Designing a nanobody against a COX assembly protein

Our target is the COX assembly mitochondrial protein from Eurotiomycetidae.

Target sequence: MSASSEAQPASTPQHLNIHNPLPLSATQEQQVKEIYYKRVRGYCAPEIKAFAECARGRTFTTTWVCREQRLAMNTCMLAHAKPEELDRAREEWFAGREARRREREEQEAAVEKRRQEVIKMMREDDMK

Starting nanobody, numbered sequentially along the chain: EVQLVESGGGLVQAGGSLRLSCVASGIEFGPFPMAWYRQPPGNERDWVATILLGMTFYADSVKGRFTVSRDNAKNTLYLQMNSLEPEDTATYYCWDIVRDIWGQGTLVTVSS

Every structure and every change in binding here is a computational prediction, unconfirmed by measurement.

We begin with L53R, and predicted affinity falls. In the nanobody's CDR2, L53 nestles against target Y37, V40, R41 and M77. The variant cannot be placed reliably, but arginine probably brings an unwelcome charge to a greasy patch beside R41. The starting design remains the parent sequence.

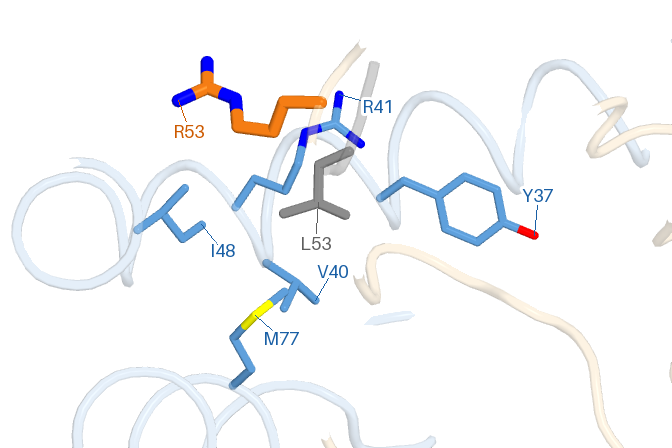
L53R beside target Y37, V40, R41 and M77, with the old side chain gray, the new one orange and target residues blue. The close-ups each come from a single predicted structure, whose polar contacts are dashed; the text counts only contacts that most of the models share.

Round two is V98M, and predicted affinity rises. In CDR3, valine touched target N74. Methionine keeps that contact, adds a backbone hydrogen bond there and reaches target L78, so its longer nonpolar chain may be what helps. Elsewhere, binder M55 meets target R41, and the backbone of binder I97 bonds to target R70. We carry V98M forward.

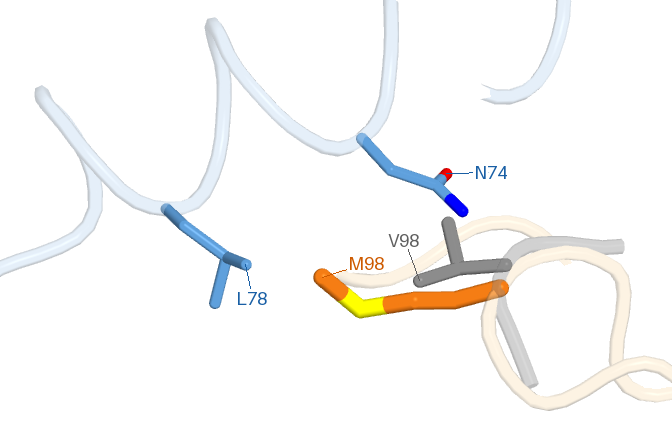
V98M with target N74 and L78.

Next come F32Y and L53F, a pair predicted to bind much more weakly. Binder F32, in CDR1, and L53 both rested on target M77. Enlarging both may crowd that surface, though we have no trustworthy pose and cannot separate their effects.

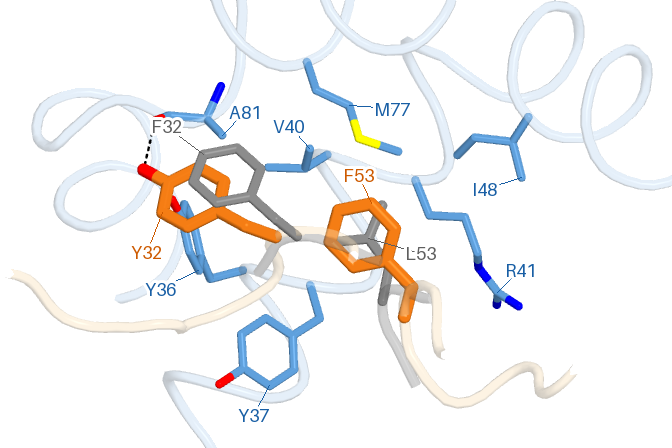
L53F and F32Y near target Y37, R41, M77 and A81.

With F32L, L53E and M98H, predicted affinity falls steeply. The original residues covered a largely hydrophobic stretch including target V40, M77 and L78. Charged glutamate and polar histidine may suit it poorly, but the new contacts are too uncertain to describe. Neither this combination nor the previous pair is kept.

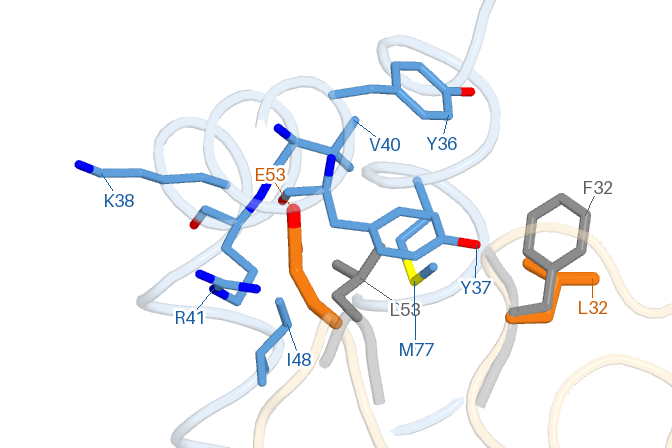
L53E and F32L, laid onto the parent's pose, near target Y37, V40, R41 and M77.

Round five, F57M, leaves predicted affinity about the same. This CDR2 phenylalanine touched target A52, whereas methionine finds no lasting partner. Binder E44 gains a hydrogen bond to target T59, while binder P33 loses target M73. The ring seems dispensable here, but the parent sequence keeps it.

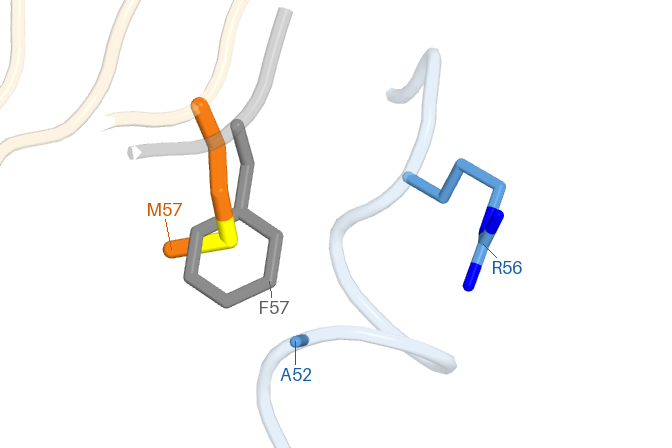
F57M with target A52 and R56.

Now take G54N with I97L, which is predicted to bind more tightly. Glycine only grazed target Y37 and R41; asparagine lies against Y37, and its amide offers hydrogen bonding to target E34 and R41. Leucine keeps isoleucine's contacts with target F51 and R70 and adds a backbone hydrogen bond to target N74. Among other adjustments, binder F32 reaches target L78, and binder L53 loses its backbone bond to R41. Either mutation could contribute, and both enter the parent sequence.

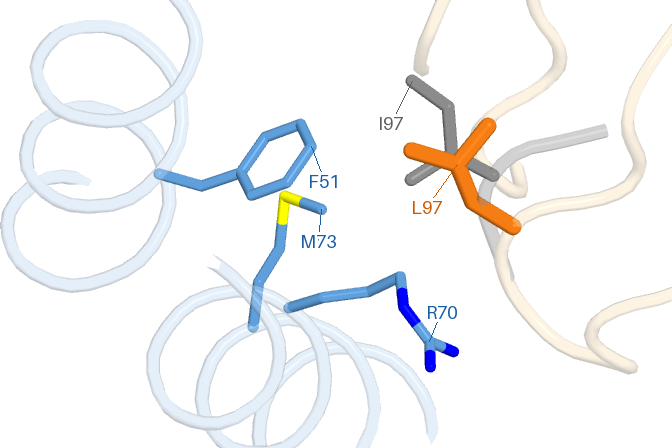
I97L among target F51, R70 and M73.

Round seven combines F29L, M34L and L52I, and predicted affinity rises sharply. Binder positions 29 and 34 make no persistent target contact before or after. At 52, leucine touched target I48, while isoleucine also reaches M73 and M77, suggesting that branching nearer the backbone fits this hydrophobic patch. In the framework, W47 gains packing with target R56 and a backbone hydrogen bond with target R58, while W102 leaves target T63. We cannot credit one mutation alone, and we keep all three.

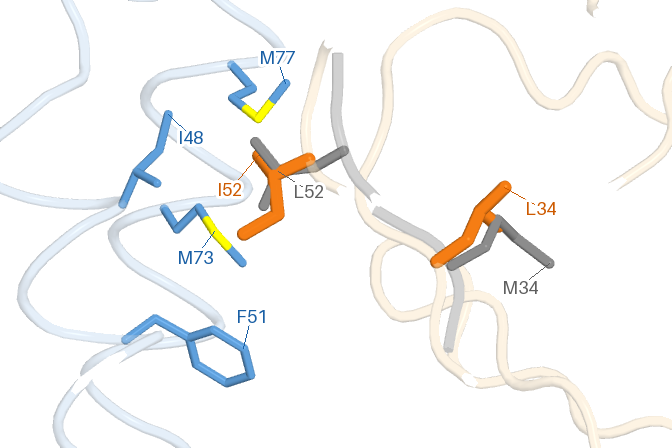
L52I and M34L, shown with target I48, F51, M73 and M77.

The combination of P33W, F57E and M98H is predicted to bind far worse. Proline sat against target M73 and M77, phenylalanine against A52, and methionine against N74 and L78. No dependable pose emerges; tryptophan's bulk or the added polarity could be responsible. The parent sequence stands.

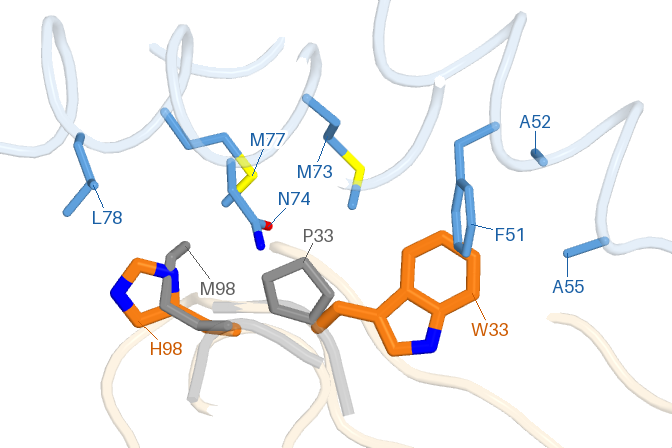
P33W and M98H with target M73, N74, M77 and L78.

Round nine is the reversion N54G, and predicted affinity falls. Without asparagine's side chain, the hydrogen bond to target R41 disappears and the contact with target Y37 becomes glancing. Binder L53 regains its backbone bond to R41, but binder F32 and I52 lose target A81 and M77, respectively. This isolates a contribution from N54, which stays.

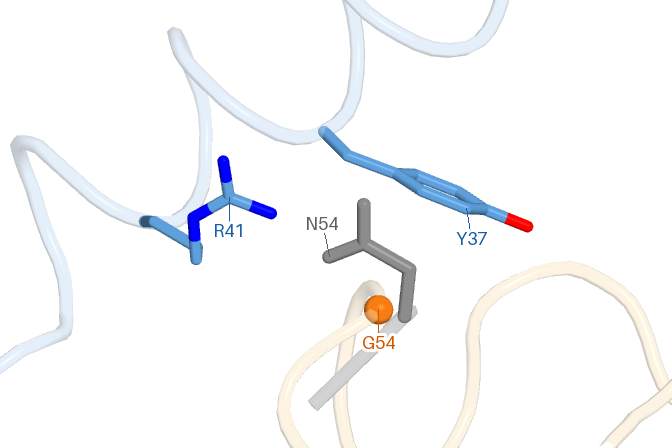
N54G beside target Y37 and R41.

Pairing F32M with L53V gives a design predicted to bind much more weakly. Phenylalanine spanned target M77, L78 and A81, while methionine reaches only M77. The shorter valine holds target Y37 and M77 but lets go of V40 and R41. Reduced hydrophobic coverage is the likely cost, and we drop the pair.

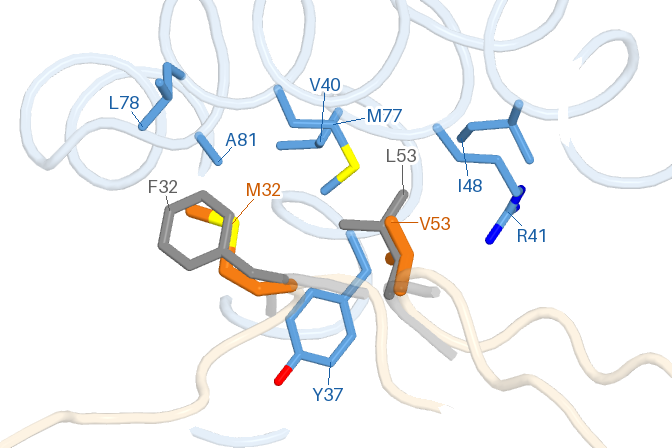
L53V and F32M against target Y37, V40, R41, M77, L78 and A81.

For I52L with L97R, predicted affinity falls a long way. Binder I52 lay against target I48, M73 and M77, and binder L97 against target F51 and R70. The variant's placement is uncertain. Arginine might be repelled by R70, and the reversion at 52 may cost packing too. Neither is retained.

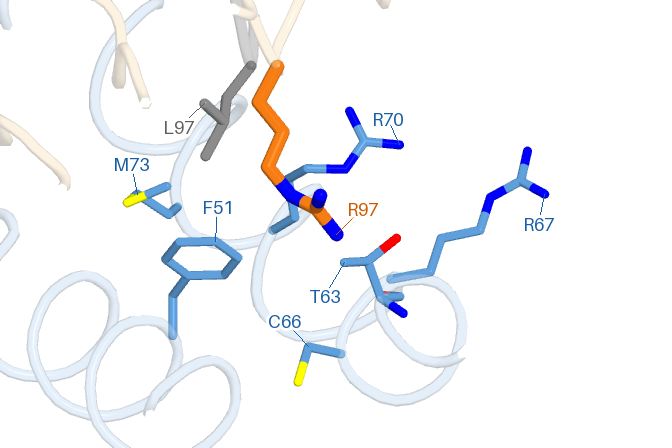
L97R, laid onto the parent's pose, near target F51, R67, R70 and M73.

Round twelve brings I52L, W95R and L97F, and the design is predicted to bind far worse. Leucine at 52 keeps the same partners. In CDR3, however, tryptophan leaned on target T63 and R70, and its replacement puts a positive charge close to R70. Binder F97 still touches target F51 and R70 but loses the backbone bond to R70, and framework bonds to target T59 and F60 vanish. Repulsion is a plausible cause, though not isolated. We keep the parent sequence.

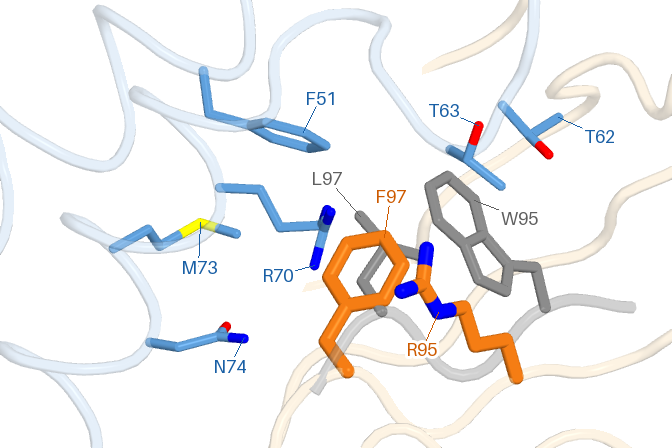
L97F and W95R with target F51, T63, R70 and N74.

With L53H and L97A, predicted affinity falls sharply. Histidine hydrogen bonds to target E34 and touches Y37 and K38, abandoning leucine's contacts with V40, R41 and M77. Alanine keeps the backbone bond to target R70 but loses the packing on F51 and R70 and the bond to N74. New polar contacts, including a salt bridge from binder E28 to target K33, apparently cannot replace that packing. Both leucines stay.

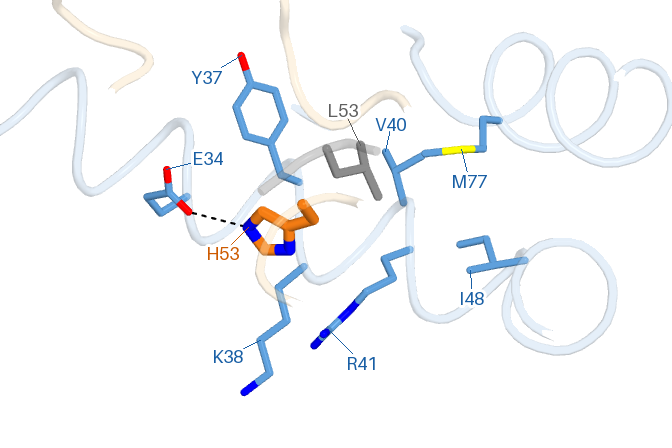
L53H among target E34, Y37, K38, V40, R41 and M77.

Round fourteen tests F32L alone, and it is predicted to bind more weakly. The ring covered target M77, L78 and A81, whereas leucine holds no stable contact, and binder N54 also loses its bond to target R41. Hydrophobicity seems insufficient without phenylalanine's reach and flat face, so F32 remains.

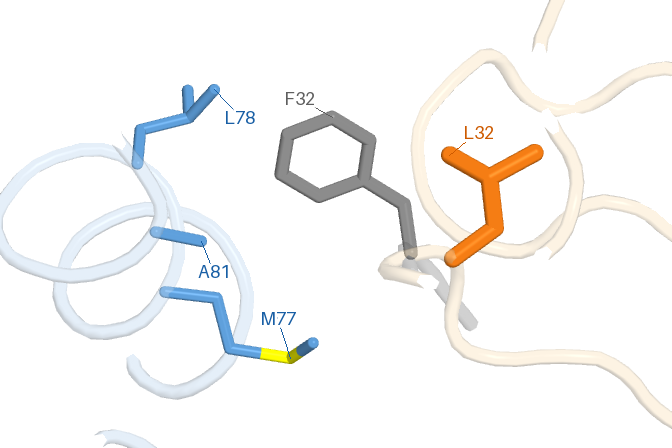
F32L beside target M77, L78 and A81.

Then we have I52L, L53F and D100Y, together predicted to bind much worse. Leucine at 52 trades target M77 for F51, and phenylalanine at 53 trades target Y37 and V40 for I48. Tyrosine hydrogen bonds to target R70, which aspartate only brushed. The nanobody shifts, losing framework bonds to target T59 and F60, and that displacement may outweigh the gains. The parent sequence is unchanged.

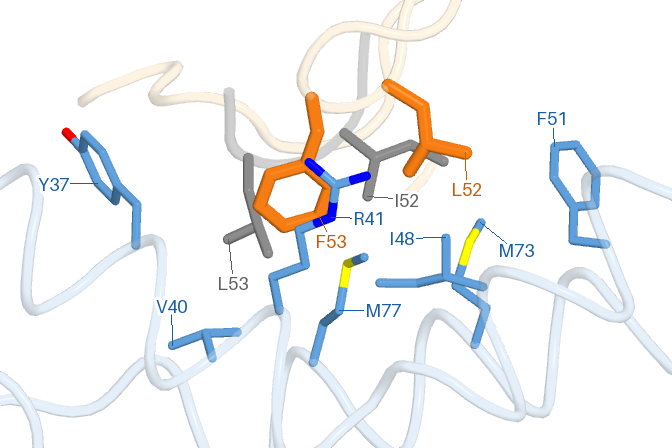
L53F and I52L with target Y37, V40, I48, F51 and M77.

Round sixteen pairs P31A with L97Y, and predicted affinity falls steeply. Alanine touches target Y37, as proline did. Tyrosine still meets target F51 and R70, but leucine's backbone bonds to R70 and N74 are gone, as is the bond from binder W47 to target R58. The larger ring may displace the backbone, or losing proline may loosen CDR1. We keep neither.

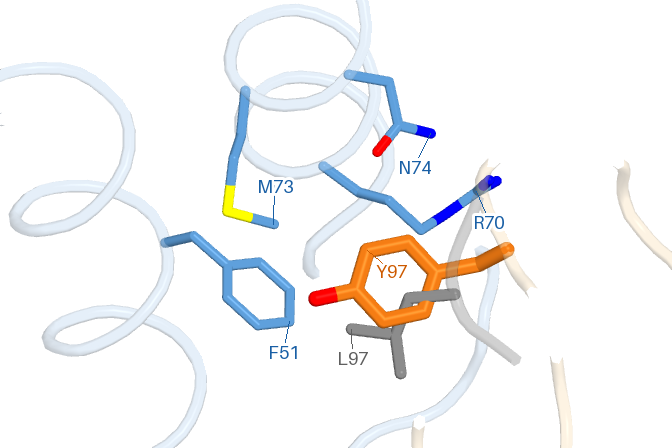
L97Y among target F51, R70, M73 and N74.

Our best design is therefore the one from round seven, carrying F29L, M34L, L52I, G54N, I97L and V98M. It has a confidently modelled interface and is predicted to bind far more tightly than the starting nanobody.

Final sequence: EVQLVESGGGLVQAGGSLRLSCVASGIELGPFPLAWYRQPPGNERDWVATIILNMTFYADSVKGRFTVSRDNAKNTLYLQMNSLEPEDTATYYCWDLMRDIWGQGTLVTVSS

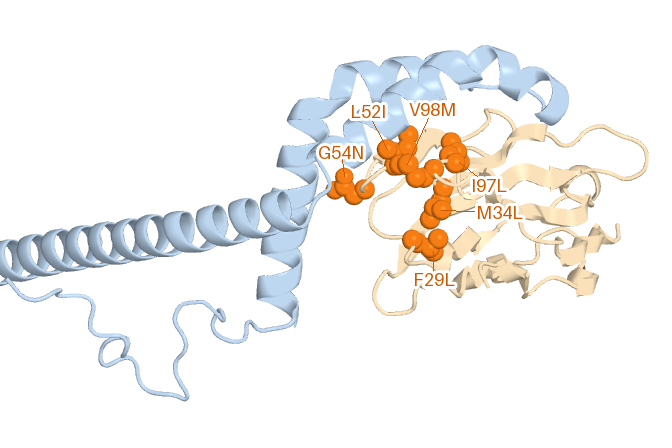
The final complex, with the target pale blue, the binder pale orange and side chains that differ from the start as orange spheres.

So what does this target want? The predictions favor closely fitted hydrophobic side chains along its helices: phenylalanine at binder position 32 over target M77, L78 and A81, isoleucine at 52 against target I48, M73 and M77, and leucine at 53 against target Y37, V40, R41 and M77. Next door, they favor asparagine at 54, bonding to target R41. In CDR3, they favor W95 and L97 around target R70, and M98 reaching target L78, while framework E44, R45 and W47 hold the target loop from R56 to F60. Single mutations support the choices at 32, 53, 54 and 98; the rest depend on combinations or modelled contacts.

The predictions disfavor positive charge beside target R41 or R70, losing the ring at 32, and combinations that shrink, enlarge or add polarity to the leucines at 53 and 97. An extra hydrogen bond looks most useful when the hydrophobic packing around it survives.